The target is a CENP-V/GFA domain-containing protein.

Target sequence: MSKTYSGSCHCGLIKFEVLADIDHLRECNCSICIRRGALNFRVPAENLTVLTPLENAVLYQWGSETAEDYFCPKCGILPFRKPSQLTKAEIEAGKIPFTGWAVNARCLSGLNISQIPIVKIDGASL

Starting minibinder sequence: GMSPRELRRDIRRLFRRLSPPHKRYIRQIRRQLRRRFGGGSPEDERKFLQSMRRQIRRILEYVAQN

A model of the two together, with the target as the first chain:
């Protein structure tokens, strides 16, 4: 059952709400995800509302620059990102694009992460 | 429920109340929602409009209390 969660970076400069049924968390081993220690879950675009001006966050992009990583310039926390977009070749090979948000569960109020299964995602083999 | 015409009218009214940074964010979300609900069906259009209205209302409610 979906619930509405409040979330923020540590200092409060970035605040958001997300509607989600959080039945698992994704732990990606790619170079940026492992350094951030994020446990992400995915939601459709309409389910996340950024309540503070999005410009309070700094946009970080690297490599192909299809992913959008939003972080707080004051406290350094990354509360949400848009995952990398698929290439034409990947779409033609049948991969399904994701167009929503990946949200860091550690940024949510009132969520007991220890009770949620973690799925390891092999992002490094790319 | 609100008709598509009523939803569009309400969205225009609410959007005018947003600060400039929030207007820019809503424009970004509009593009994303169009991709998600862009199939052209009446159902997609209704979901798009309902989602837009909800996004704007939540921001305005937050600003009013903070």
């Amino acid at each position: 059952m979906s619930k509405t969660y409040s979330g923020s970076c540590h200092c409060g400069l970035i605040k958001f709400e997300v509607l989600a049924d959080i039945d698992h968390l994704r732990e990606c081993n790619c170079s940026i995800c492992i350094r951030r220690g994020a446990l992400n879950f995915r939601v459709p675009a309409e389910n996340l509302t950024v309540l503070t001006p999005l410009e309070n966050a700094v946009l970080y992009q690297w490599g192909s620059e299809t992913a959008e990583d939003y972080f707080c310039p004051k406290c350094g926390i990354l509360p949400f990102r848009k995952p990398s977009q698929l290439t034409k070749a990947e779409i033609e090979a049948g991969k399904i694009p994701f167009t929503g948000w990946a949200v860091n569960a550690r940024c949510l109020s009132g969520l007991n992460i220890s009770q949620i299964p973690i799925v390891k995602i092999d992002g490094a083999s790319l | 429920g609100m008709s598509p015409r009523e939803l569009r009218r309400d969205i225009r009214r609410l959007f005018r109340r947003l600060s400039p940074p929030h207007k820019r964010y809503i424009r970004q979300i509009r593009r994303q929602l169009r991709r998600r609900f862009g199939g052209g069906s009446p159902e997609d259009e209704r979901k798009f409009l309902q989602s837009m209205r909800r996004q704007i209302r939540r921001i305005l409610e937050y600003v009013a209390q903070n």

All structures and binding effects described here come from computation, not measurement.

For the first round, consider Q55W in the binder's third helix, which is predicted to worsen binding sharply. Q55 hydrogen-bonds to the target's backbone at E46 and L48, and both touches and hydrogen-bonds to target T49. With tryptophan, the binder cannot be placed reliably, probably because a bulky ring cannot reproduce the amide's bonds. The starting design remains the parent, the best design so far.

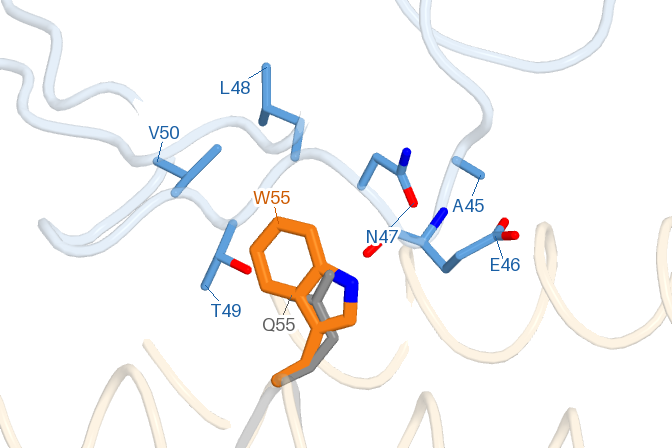
Q55W near target E46, L48 and T49, with the old side chain in gray, the new one in orange and target residues in blue. Each close-up shows one of several predicted models, with close polar atoms joined by dashes; a bond that most other predictions lack is treated as absent in the text.

What happens to predicted binding with Q28M and Q32E, both in helix 2, is that it goes up substantially. Q28 only grazes target L54 and Y70, whereas methionine rests against L54 and W101. Q32 touches target A45 and hydrogen-bonds to K82, whereas glutamate forms a salt bridge with that lysine. Nonpolar packing and charge pairing could both help, and this round cannot separate them. The double variant becomes the parent.

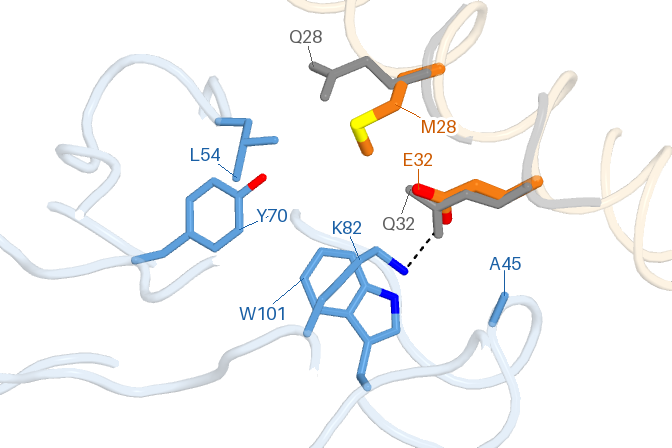
Q28M and Q32E with target A45, L54, Y70, K82 and W101.

It seems that I29K, when placed in helix 2 of this parent, is highly unfavorable to modelled binding. I29 has no consistent contact with the target, yet the lysine variant yields no dependable complex. The contacts do not explain the loss, and the parent is unchanged.

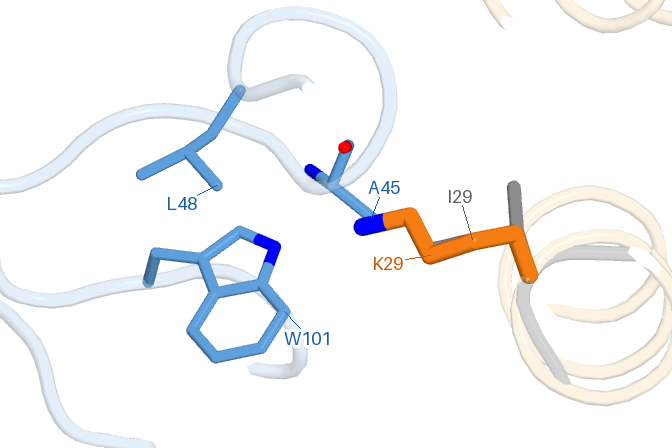
I29K near target A45, L48 and W101.

With Y25W and E32R in place in helix 2, predicted binding falls steeply. Tryptophan keeps the tyrosine's contacts with target V50 and L54 and adds W101, but loses the hydrogen bond to the V50 backbone. Arginine finds a salt bridge with target E68 while bringing a positive charge close to K82. The lost bond, the repulsion or both may be responsible, and neither substitution is kept.

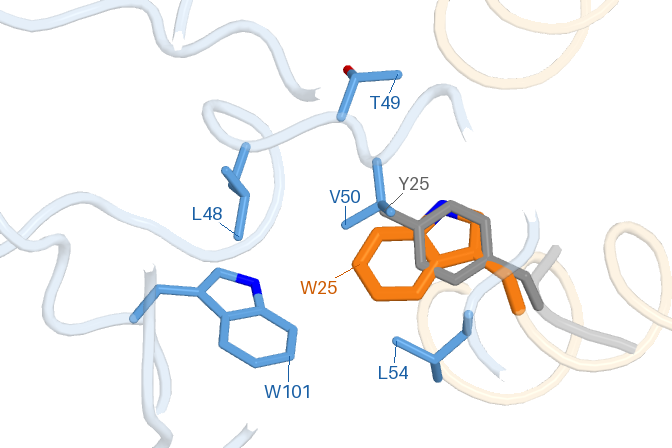
Y25W with target V50, L54 and W101.

On the matter of S51E, in helix 3, computed binding suffers badly. The small serine sits against target E46, and the glutamate variant has no clear binding position. A longer, negative side chain plausibly crowds and repels the target's own glutamate. S51 stays.

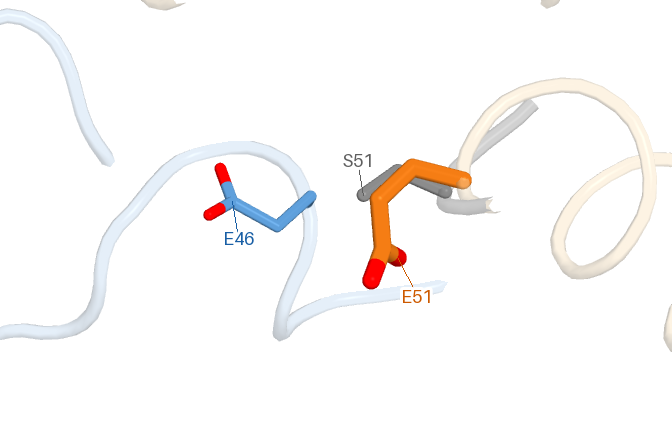
S51E beside target E46.

In terms of predicted binding, pairing Y25E with L33V in helix 2 is a large step backward from the parent. Y25 lies against target V50 and L54, and L33 against A45 and E46. The variant cannot be docked with any certainty. Trading an aromatic ring for a charge beside nonpolar residues looks costly, but the shorter valine may contribute too. Both are dropped.

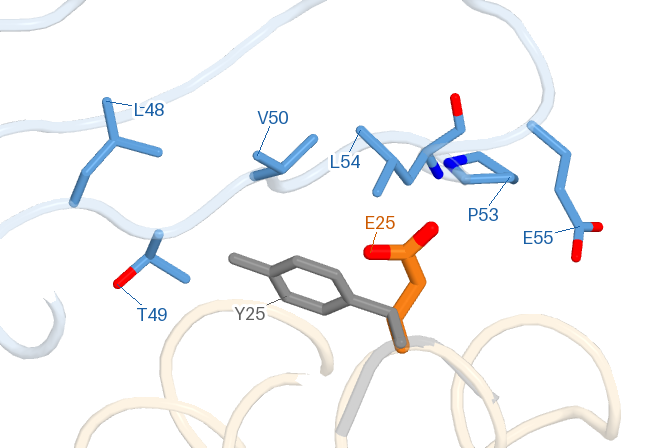
Y25E near target V50, P53, L54 and E55.

Consider R58P, in helix 3, which is expected to weaken binding greatly. R58 forms a salt bridge with target E17, and with proline no trustworthy complex emerges. Proline removes the charge and tends to disrupt helices, so either effect could explain the result. The parent keeps its arginine.

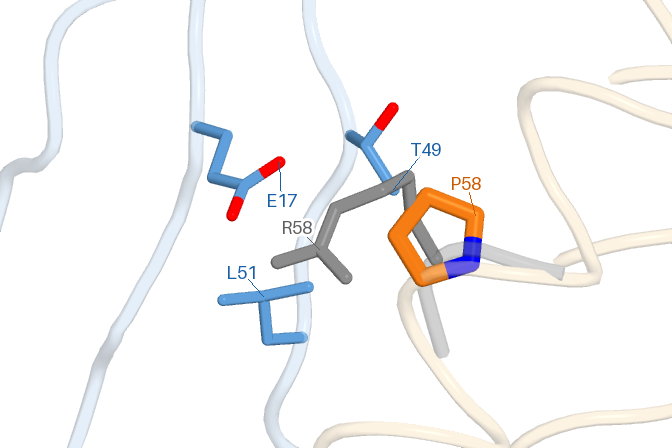
R58P with target E17, T49 and L51.

What happens with R54H, a turn earlier in the same helix, is that predicted binding goes up. R54 hydrogen-bonds to the backbone of target E46, while histidine merely brushes T49. Elsewhere, the binder's H22 gains a contact with target T52. These contacts do not clearly account for the gain, though they suggest that the arginine's bond is dispensable. R54H is carried forward.

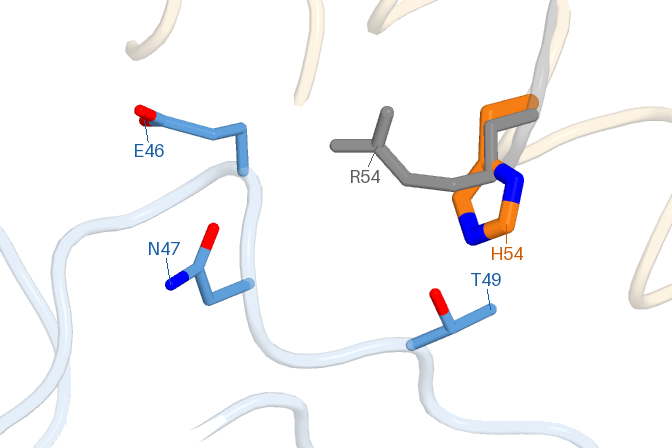
R54H with target E46, N47 and T49.

It seems that H22I, in helix 2 of the new parent, is very unfavorable to computed binding. H22 hydrogen-bonds to the backbone of target L51 and leans on T52 and P53. Isoleucine's side chain cannot make that bond, which may be why the variant has no well-defined place on the target. H22 is retained.

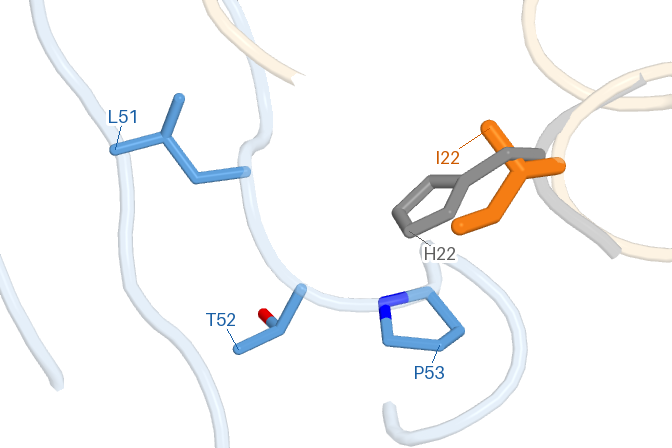
H22I near target L51, T52 and P53.

With R36W in place in helix 2, modelled binding falls. R36 lies against target P44 and E46 and forms a salt bridge with the latter. Tryptophan keeps only the P44 contact, so its large ring apparently does not make up for the lost charge pair. The substitution is set aside.

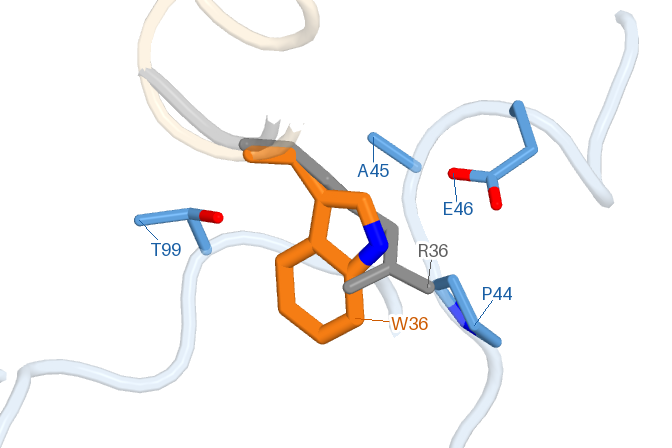
R36W with target P44, A45, E46 and T99.

As for E32M, predicted binding suffers. Methionine touches target A45, K82 and W101, but gives up the salt bridge to K82. Because position 32 changes alone here, this round suggests that complementing the lysine's charge is worth more than extra nonpolar contact. E32 stays.

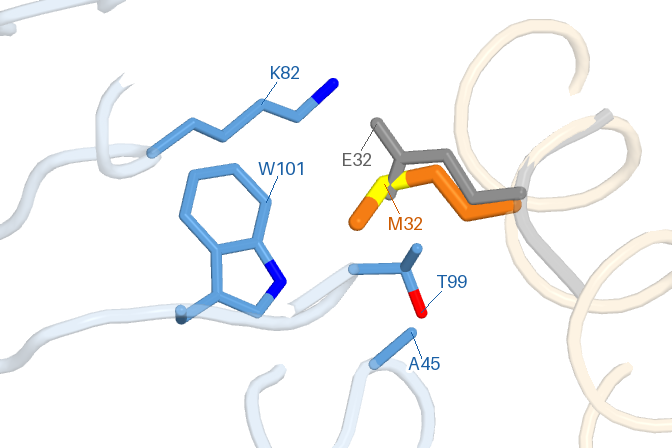
E32M with target A45, K82, T99 and W101.

In terms of predicted binding, a second try of I29K is an improvement over the parent. Here I29 only skims target W101, while lysine reaches the backbone of A45 and L48, whose carbonyl oxygens are natural hydrogen-bond partners for its amino group. The binder's E32 also gains contacts with target A45 and W101, including a hydrogen bond to W101, while H22 loses touch with target T52.

The only sequence difference from the earlier attempt is R54H. Perhaps R54, bonded to the neighboring target backbone at E46, crowds or repels an incoming lysine, and histidine leaves it room. I29K joins the parent.

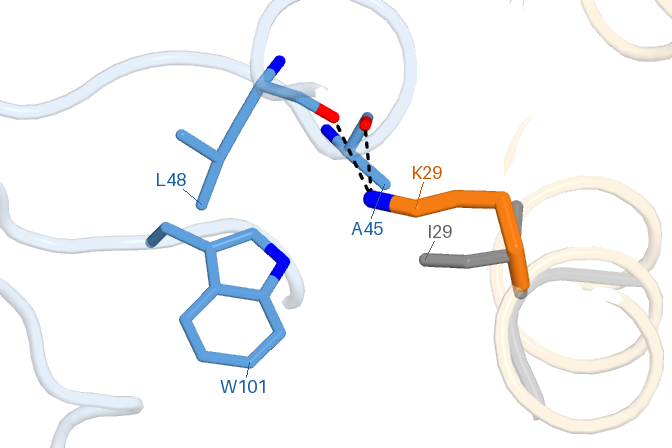
I29K with target A45, L48 and W101.

Consider L33R, which tends to worsen binding in the predictions. Leucine rests on target A45 and E46, whereas arginine holds no lasting contact. The binder's Y25 gains a hydrogen bond to the target's L48 backbone and I59 meets target T49, but E32 loses its contacts with target A45 and W101. A compact nonpolar side chain seems the better fit, and L33 remains.

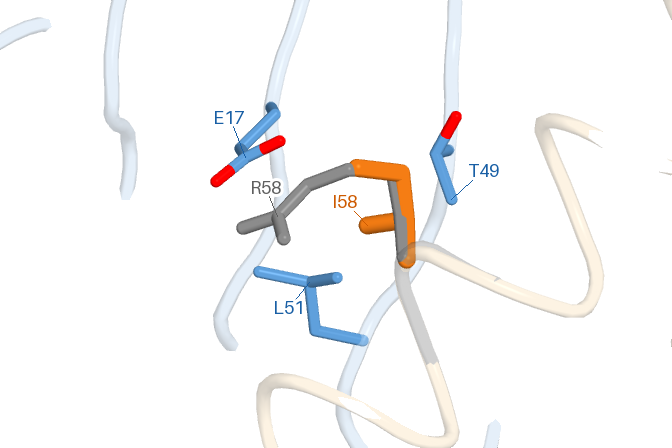
L33R beside target A45 and E46.

What happens to computed binding with R58I is that it drops sharply. The salt bridge to target E17 is no longer possible, and the binder's placement becomes uncertain. Helices tolerate isoleucine much better than proline, so the two results at this position point to the lost charge pair as a likely shared cause. R58 is kept.

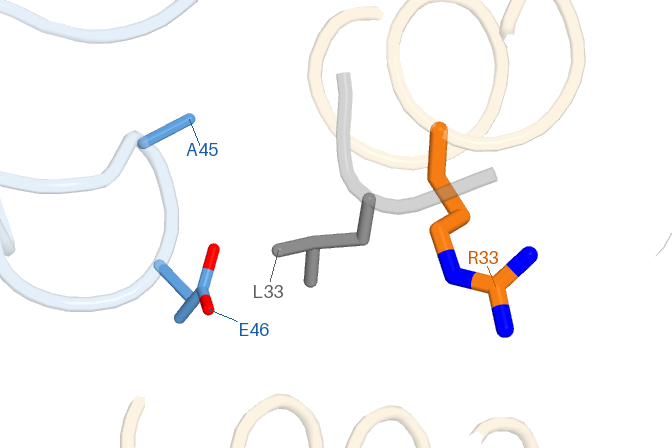
R58I near target E17, T49 and L51.

It seems that P21Y, in helix 2, is strongly unfavorable to predicted binding. The binder's P21 nestles against target P53, and the tyrosine variant gives no convincing arrangement. The larger ring may not fit, or proline may help shape this end of the helix. The parent stands.

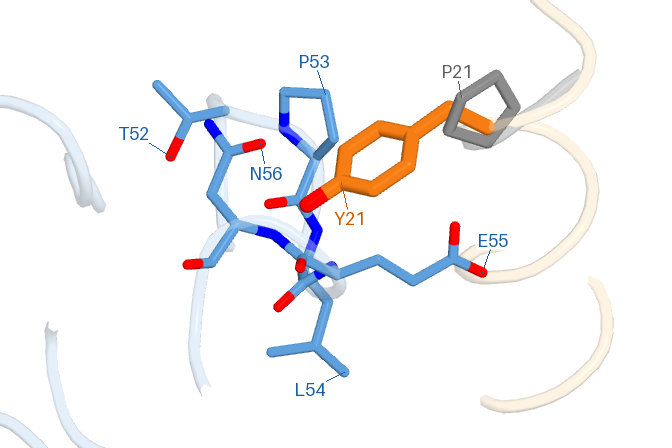
P21Y near target T52, P53, L54 and E55.

With M28R in place, modelled binding falls a long way. In this parent, M28 makes only glancing contact with target L54 and W101. Arginine finds no stable partner, and the binder shifts on the target. A charge may be unwelcome beside this nonpolar patch, although such light contacts hardly explain so large a loss. M28 stays.

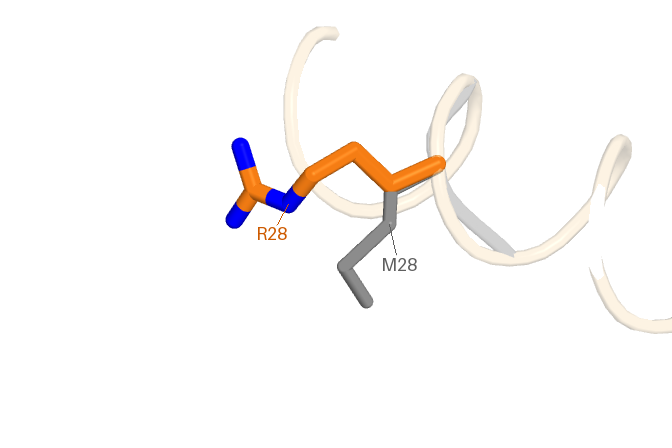
M28R, with the old binder laid onto the new pose and no target residue close enough to draw.

The best design overall carries Q28M, I29K, Q32E and R54H, and is predicted to bind far better than the start.

Its sequence: GMSPRELRRDIRRLFRRLSPPHKRYIRMKRRELRRRFGGGSPEDERKFLQSMRHQIRRILEYVAQN

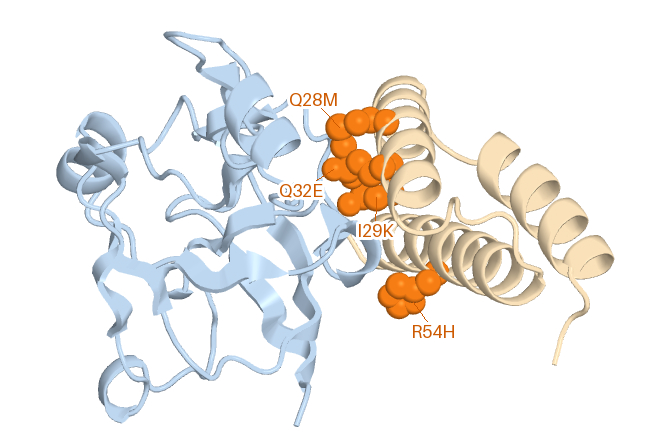
The whole final complex, with the target in pale blue, the binder in pale orange and side chains that differ from the start as orange spheres.

Against this target, the predictions favor a binder whose second and third helices hydrogen-bond to the backbone between target A45 and L51. The binder's H22, Y25, K29 and Q55 supply those bonds, with K29 favored alongside histidine at position 54 but not arginine. They also favor matched charges: binder E32 with target K82, R36 with target E46, and R58 with target E17.

Close packing completes the modelled interface, with proline at binder position 21, tyrosine at 25 and leucine at 33, while methionine is preferred to arginine at 28. The binder's R24 pairs with target E55, and its F37 and Y62 add aromatic contacts, though these positions are untested.

The predictions argue against replacing hydrogen-bonding or salt-bridging side chains with nonpolar ones at binder positions 22, 32, 36, 55 and 58. They also discourage placing like charges beside target E46 or K82, adding bulk at binder position 21, and putting arginine at 28 or 33.